The target is a bacterial nitroreductase, and the binder is a 91-residue minibinder.

Target sequence: MSDLSSRPNRGIARVLRERRTVHDFTTVEPPLDIIAEAVDLARWAPNHYRTEPWHFYLLDRHTGARVVELNADIVRQTKGDKVAAIKHKRWSAMPGWMVVSCARSDDEIRAREDYAACCCAVHNMALYLWDQGIGMKWTTGAVTRDRRFFKIIGMDHAKVYVVGMFWYGYPATIPTQHRKPVGEILSHVVSESSEG

Starting binder sequence: MAKKIKEYNVRVVIGLDEDGKPVASMKLSELDDKGDPTKVLALYDVIFDKMPTPDSLKEFFKGSAEGVEVHVDDEDSEDPEYDVILSKEVN

Predicted structure:
């Protein structure tokens, strides 16, 4: 019978295995309609109680530039002028910007499950974009928690928090990756019955 | 004239090769007087026996270049990513 080594590496399995966080992008902006389709697909993530806690913010270049300036100011205060300049140049080169927020909840279990649903939605988006030749990078640096960031994006800090800030674009390079053998993370729990 | 300092940025992004060994992709750039990265001087890979940390990267760069001061800054991402600033007194 077939073993796992003979299974085709195509379709969804290929995308799952080959998707990477992309750190270097070309300057080409992906078409907005492909990004909008990624968001449409993201919202089909599993979501306990159907809370739909997510919101997706596509930033234009001017708004992205405001985030770059804010981040540089924060970095300058904590890490100095040189690090701030390096980050400013790197962030200024990013071809696509998205922010994802999650609705706050007073209920700790709901809050945890809402965050998990947002992570699933983001990953749906990342897989679809990868299939379209578009890479993503997920970041959650200090800028995403600053109240001025919320004002730039138009978010209410009392009602939402940031799941992540994402850069997207066409990869200039694609990193290599490795995962430990599946046998190290997979256990078959069997009954104690000797007849089993 | 005051001593002249030449500074460089090394962007380090760490992946894993087919054997699971850390492979650091290095991008060396000049920094101008304002601290802006300018000319890319080199692109190269370094294979490590184990996953680098900020401290081990600091030691790596101090050991591979004479007379440099090393600052390592990390970035929050899935793959370990660092900005290394090398400062060297010239003349």
């Amino acid at each position: 019978m077939s073993d796992l080594s003979s299974r085709p590496n195509r379709g969804i399995a290929r995308v799952l295995r080959e998707r990477r966080t992309v750190h270097d992008f070309t300057t080409v902006e992906p078409p907005l309609d492909i990004i909008a389709e990624a968001v449409d697909l993201a919202r089909w993530a599993p979501n306990h109680y159907r809370t739909e806690p997510w919101h997706f913010y596509l930033l234009d270049r001017h708004t992205g530039a405001r985030v770059v300036e804010l981040n540089a100011d924060i970095v300058r205060q904590t890490k100095g002028d040189k690090v701030a300049a390096i980050k400013h140049k790197r962030w200024s080169a990013m071809p696509g910007w998205m922010v994802v927020s999650c609705a706050r909840s007073d209920d700790e279990i709901r809050a945890r499950e809402d965050y998990a649903a947002c992570c699933c939605a983001v990953h749906n988006m990342a897989l679809y974009l990868w299939d379209q030749g578009i890479g993503m990078k997920w970041t959650t640096g200090a800028v995403t928690r600053d109240r001025r960031f919320f004002k730039i994006i138009g978010m209410d800090h009392a009602k939402v928090y940031v799941v992540g800030m994402f850069w997207y674009g066409y990869p200039a390079t694609i990193p290599t990756q490795h995962r430990k053998p599946v046998g190290e993370i997979l256990s078959h729990v069997v009954s104690e019955s000797s007849e089993g | 004239m005051a001593k002249k300092i030449k500074e460089y940025n090394v962007r380090v992004v760490i992946g894993l090769d087919e054997d699971g060994k850390p492979v650091a992709s290095m991008k060396l750039s000049e920094l101008d007087d304002k601290g802006d990265p300018t000319k890319v001087l080199a692109l190269y890979d370094v294979i490590f026996d184990k996953m680098p940390t900020p401290d081990s990267l600091k030691e790596f760069f101090k050991g591979s270049a004479e007379g440099v001061e090393v600052h390592v800054d990390d970035e929050d991402s899935e793959d370990p990513e660092y900005d290394v600033i090398l400062s060297k007194e010239v003349n």

The site on the target includes a lysine-rich helical stretch from K79 to W91, a strand and loop from K137 to G141, and loops around H23 and Q177. All structures here are predicted, and the binding outcomes are computed from them rather than measured. Each substitution is made in the binder, on the best design so far.

## Design 1: G35R

Q: Binder loop residue G35 grazes target K82, A85 and I86. Does G35R improve recognition of the target?

A: No, predicted recognition worsens sharply, and the binder cannot be placed reliably. Arginine may crowd the helix or repel its lysines.

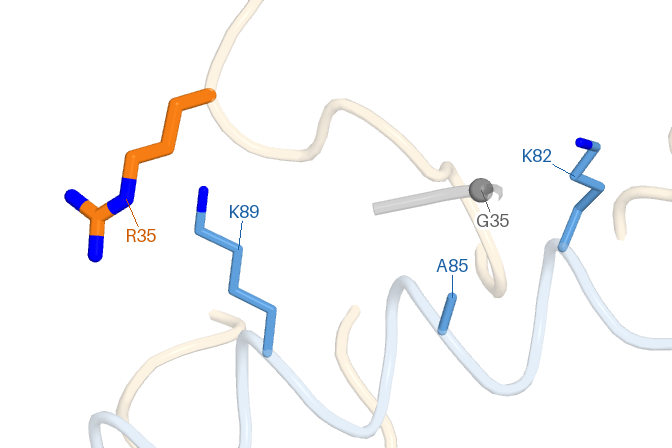
G35R overlaid on the earlier pose, with the old residue gray, the new one orange and target K82, A85 and K89 blue. These views use one predicted model apiece and draw its polar contacts as dashes; a bond that most other predictions lack is treated as absent in the text.

## Design 2: I14R

Q: I14, on the binder's first strand, lightly touches target Q177. What is the predicted binding consequence of I14R?

A: Decline. It is steep, and no dependable pose emerges. So slight a contact does not explain this; isoleucine may support the binder's own fold.

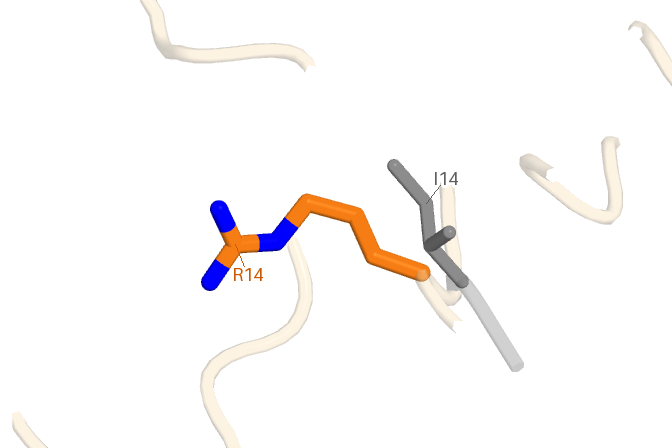
I14R, with no target residue close enough to draw.

## Design 3: G35E

Q: True or false: G35E, replacing the glycine beside target K82, A85 and I86, would boost affinity.

A: False; predicted affinity falls a long way, and the pose is uncertain. Both charges fare badly here, suggesting a problem of space or backbone shape.

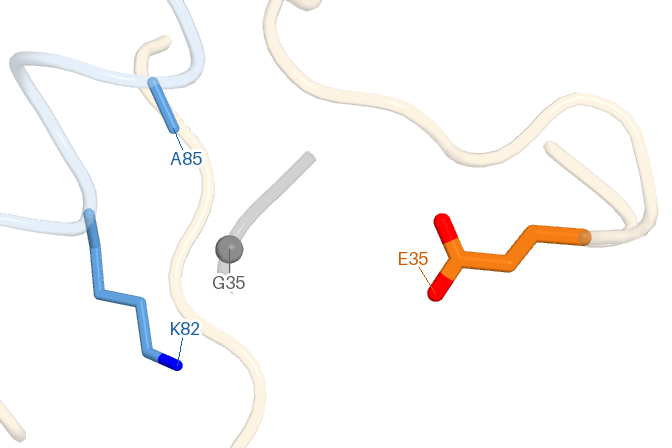
G35E overlaid on the earlier pose, beside target K82 and A85.

## Design 4: E78T

Q: Binder loop residue E78 lies against target T21, hydrogen-bonds to it and forms a salt bridge with R179. Does E78T improve recognition?

A: No, modelled recognition is far worse. Threonine rests against target W138, and binder D76 and D79 lose hydrogen bonds to target T140 and Q177, respectively. Short and neutral, it probably cannot replace glutamate's polar contacts.

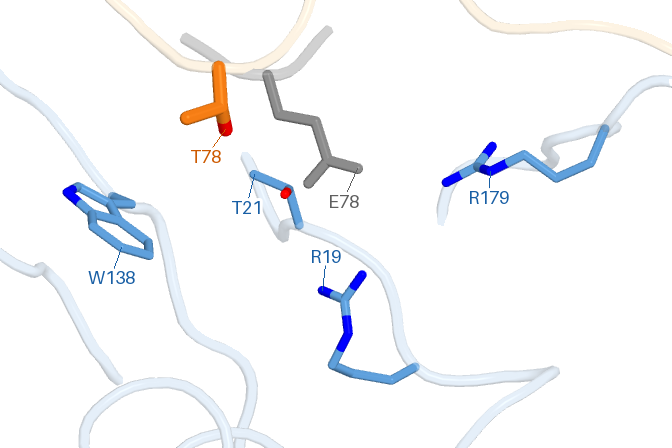
E78T among target R19, T21, W138 and R179.

## Design 5: E78L

Q: E78L replaces the same partner of target T21 and R179. What verdict describes the predicted effect on binding?

A: Decline. Leucine meets target W138 through packing and a backbone hydrogen bond, while binder D79 lets go of target H23. The new contacts apparently do not repay the lost salt bridge.

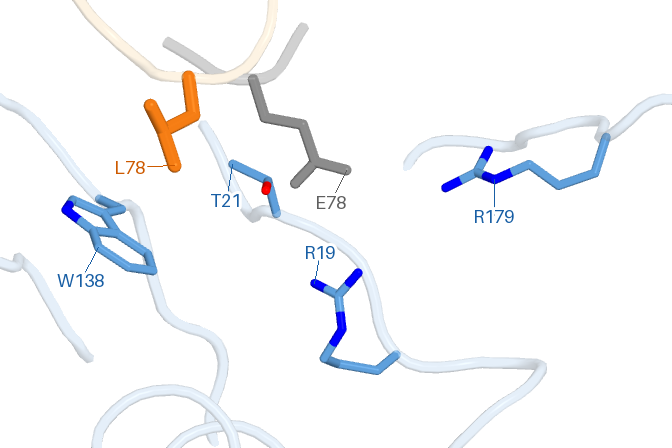
E78L among target R19, T21, W138 and R179.

## Design 6: G35S

Q: True or false: G35S, at the glycine skirting target K82, A85 and I86, would raise affinity.

A: False; computed affinity drops heavily, with no reliable pose. Since even serine is disfavored, this loop probably needs glycine's tiny size or unusual backbone freedom.

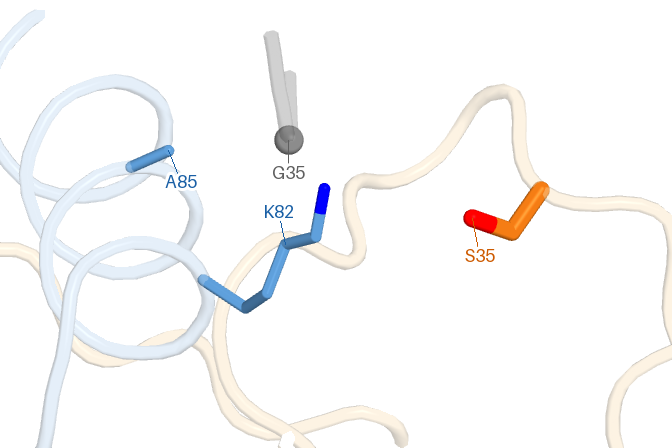
G35S overlaid on the earlier pose, beside target K82 and A85.

## Design 7: E7Y

Q: E7, on the binder's first strand, lies against target K82 and forms a salt bridge with it. Does E7Y improve recognition?

A: Yes, predicted recognition improves, and E7Y is carried forward. Tyrosine keeps the packing, its ring perhaps suiting lysine's hydrocarbon stem. Shifts elsewhere may also help: binder H71 meets target V83, and binder V72 and D74 engage target K79, as binder D73 leaves both.

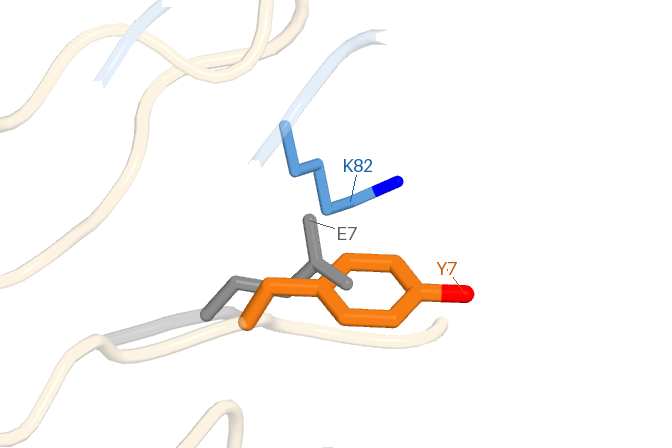
E7Y beside target K82.

## Design 8: D19E

Q: Binder loop residue D19 brushes target H178. What effect is D19E predicted to have on binding?

A: None. The longer acid still only skims H178, so the E7Y design remains the best so far.

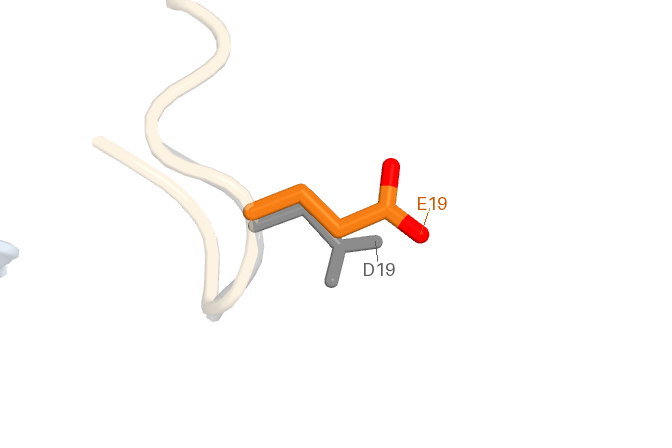
D19E, with no target residue close enough to draw.

## Design 9: D73W

Q: Binder loop residue D73 forms a salt bridge with target K87. True or false: D73W would boost affinity.

A: False; expected affinity stays about level, and D73 is retained. Tryptophan lies against target V75, K79, V83 and K87, but the salt bridge goes, as do the bonds from binder V72 and D74 to target K79. Gains and losses may cancel.

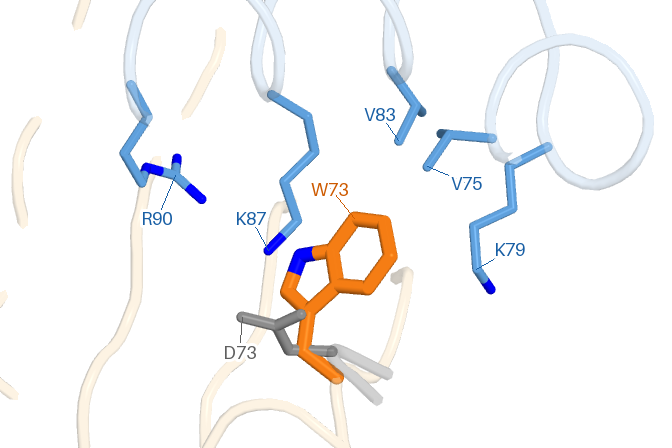
D73W among target V75, K79, V83, K87 and R90.

## Design 10: L31W

Q: L31, on the binder's second strand, rests against target K82 and I86. Does L31W improve recognition?

A: No; predicted recognition is essentially unaffected, and leucine stays. Tryptophan keeps both contacts and adds target A85, perhaps offset by binder P37 losing its hold on target K89.

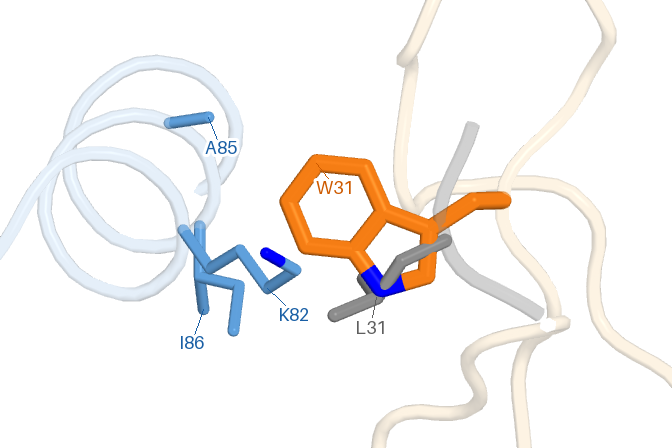
L31W beside target K82, A85 and I86.

## Design 11: D76G

Q: Binder loop residue D76 makes only glancing contact with target W138, T139 and T140. What verdict describes the predicted binding consequence of D76G?

A: Improvement. D76G is carried forward with E7Y. Glycine hardly touches W138, but binder E75 now meets target G141, and binder L16 gains a backbone hydrogen bond with target Q177. A more flexible loop may settle better.

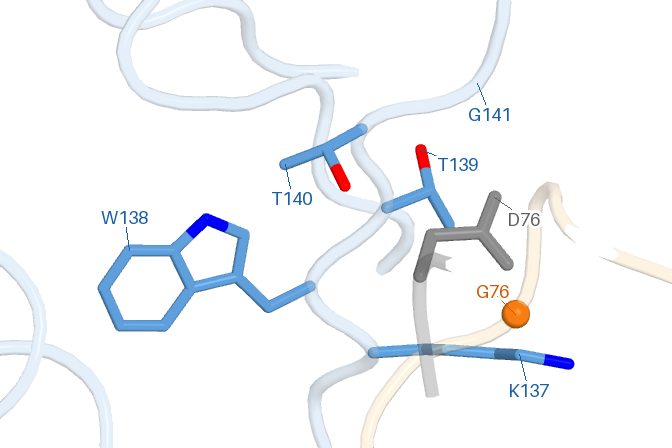
D76G beside target K137 through G141.

## Design 12: D19E

Q: Binder D19 still just reaches target H178. True or false: with G76 in place, D19E would raise affinity.

A: False; modelled affinity is about the same, and aspartate stays. Glutamate remains at the fringe of H178, and binder E75 loses its packing against target G141 at little apparent cost.

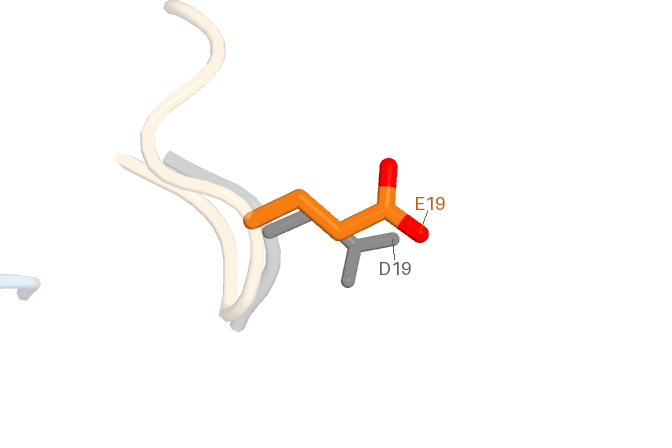
D19E, with no target residue near enough to show.

## Design 13: E78F

Q: Binder E78 now forms salt bridges with target R19 and R179 while holding T21. Does E78F improve recognition?

A: No, predicted recognition worsens greatly. Phenylalanine takes up target W138 through packing and a backbone hydrogen bond, and binder L16 loses its hydrogen bonds to target T176 and Q177. The acid may help align the wider interface.

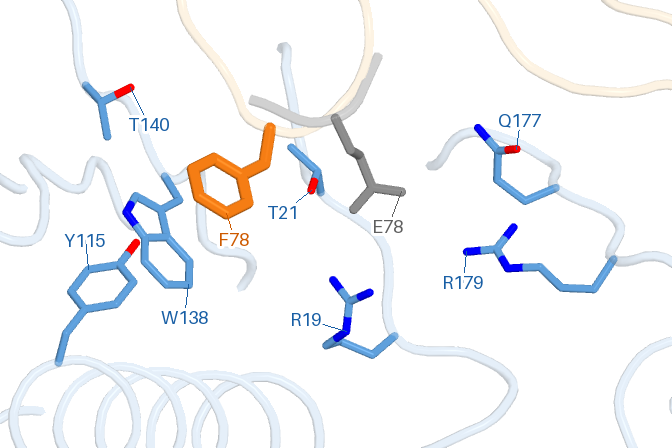
E78F among target residues including R19, T21, W138 and R179.

## Design 14: E75N

Q: Binder loop residue E75 forms a salt bridge with target K87 and lies against W91 and G141. What is the predicted effect of E75N on binding?

A: Decline. The fall is large, and no trustworthy pose remains. Asparagine probably lacks the charge and reach that this position needs.

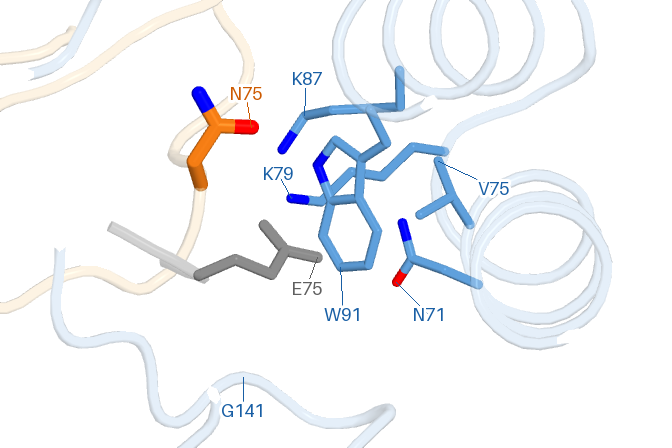
E75N overlaid on the earlier pose, among target residues including K87, W91 and G141.

## Design 15: S77Y

Q: Binder loop residue S77 grazes target T21, K137 and W138. True or false: S77Y would boost affinity.

A: False; computed affinity stays roughly level, and serine is kept. Tyrosine hydrogen-bonds to target Y115, lies against W138 and T140, and forms a backbone hydrogen bond with W138. Binder E81 loses a hydrogen bond to target H23, but the contacts do not fully explain the lack of gain.

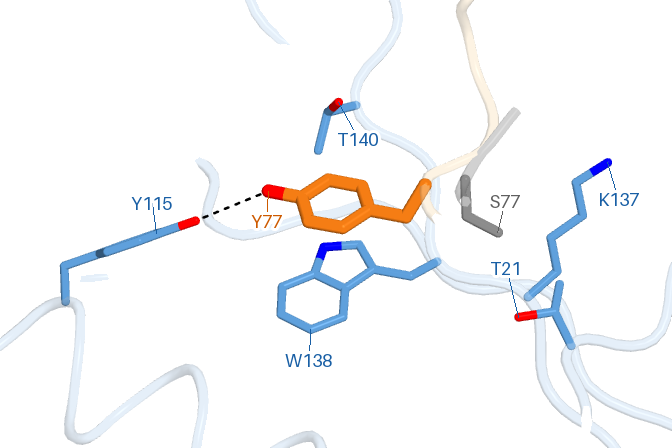
S77Y among target T21, Y115, K137, W138 and T140.

## Design 16: D36Y

Q: Binder loop residue D36 scarcely reaches target A85. Does D36Y improve recognition?

A: Yes, modelled recognition improves, and D36Y joins E7Y and D76G. Tyrosine rests against target A85 and H88, and binder I85 gains contact with target I86. The ring probably covers helix surface that the short aspartate leaves open.

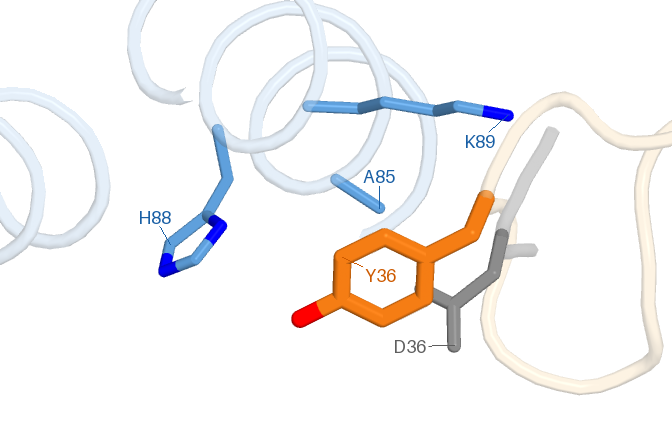
D36Y beside target A85, H88 and K89.

## Design 17: E78F

Q: With Y36 in place, binder E78 still holds target T21 and R179. What verdict describes the predicted binding consequence of E78F now?

A: Decline. It is again large. Phenylalanine once more takes up target W138, while binder H71 and V72 lose contacts with the target helix. As with threonine and leucine, the missing carboxylate is the likely cause.

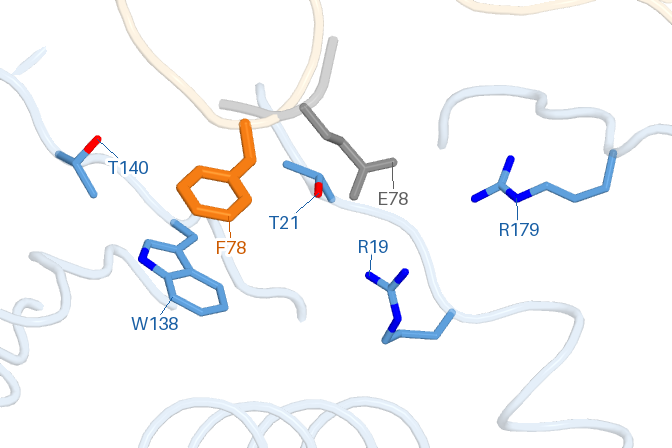
E78F among target R19, T21, W138, T140 and R179.

## Design 18: N9W

Q: N9, on the binder's first strand, lies against target I86. True or false: N9W would raise affinity.

A: False; predicted affinity goes down, and asparagine stays. Tryptophan touches target I86 and R90, but binder E75 loses a backbone hydrogen bond with target G141. The added bulk may disturb the fit of that loop.

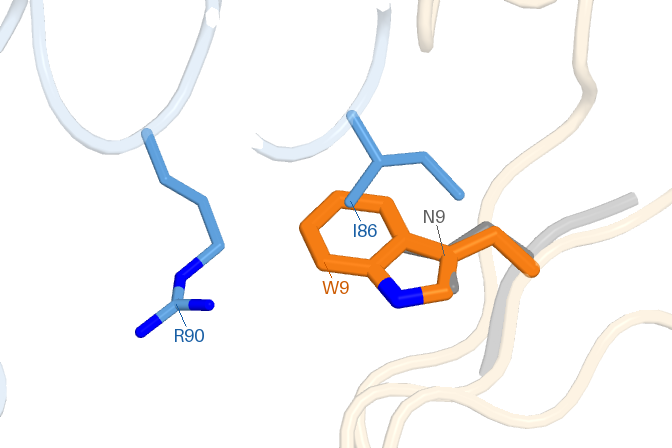
N9W beside target I86 and R90.

## What this target wants

The best design overall is E7Y+D36Y+D76G, which has a confidently modelled interface and is predicted to bind far better than the start.

Final binder sequence: MAKKIKYYNVRVVIGLDEDGKPVASMKLSELDDKGYPTKVLALYDVIFDKMPTPDSLKEFFKGSAEGVEVHVDDEGSEDPEYDVILSKEVN

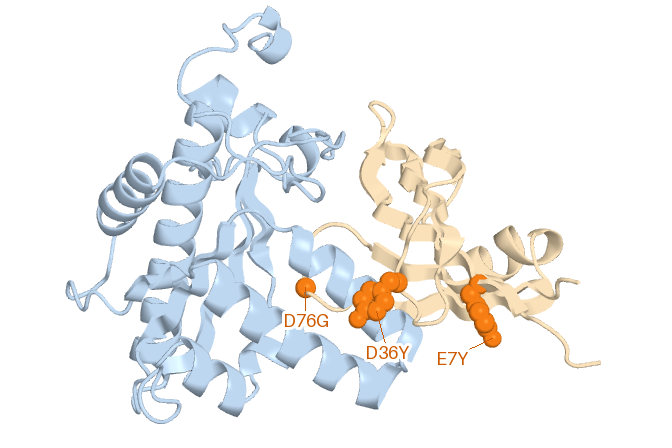
The whole final complex, with the target pale blue, the binder pale orange and the side chains that differ from the start as orange spheres.

The predictions favor an acidic binder loop facing this basic site, especially glutamate at 78, for target T21 and R179, and at 75, for target W91 and T139 to G141. Binder D73, D74, E81 and D83 add salt bridges. Binder L16 pairs its backbone with target T176 and Q177, though no design tests that position.

Along the target helix, the predictions favor tyrosine at binder position 7, against target K82, and at 36, against target A85 and H88. They also prefer glycine at binder positions 35 and 76, probably for room or flexibility.

The changes to avoid in the binder are neutral replacements for E75 or E78, a side chain at 35, arginine at 14 and tryptophan at 9. Aromatic rings at 31, 73 and 77 touch more of the target without a predicted gain, so added contact is best weighed against what the rest of the interface gives up.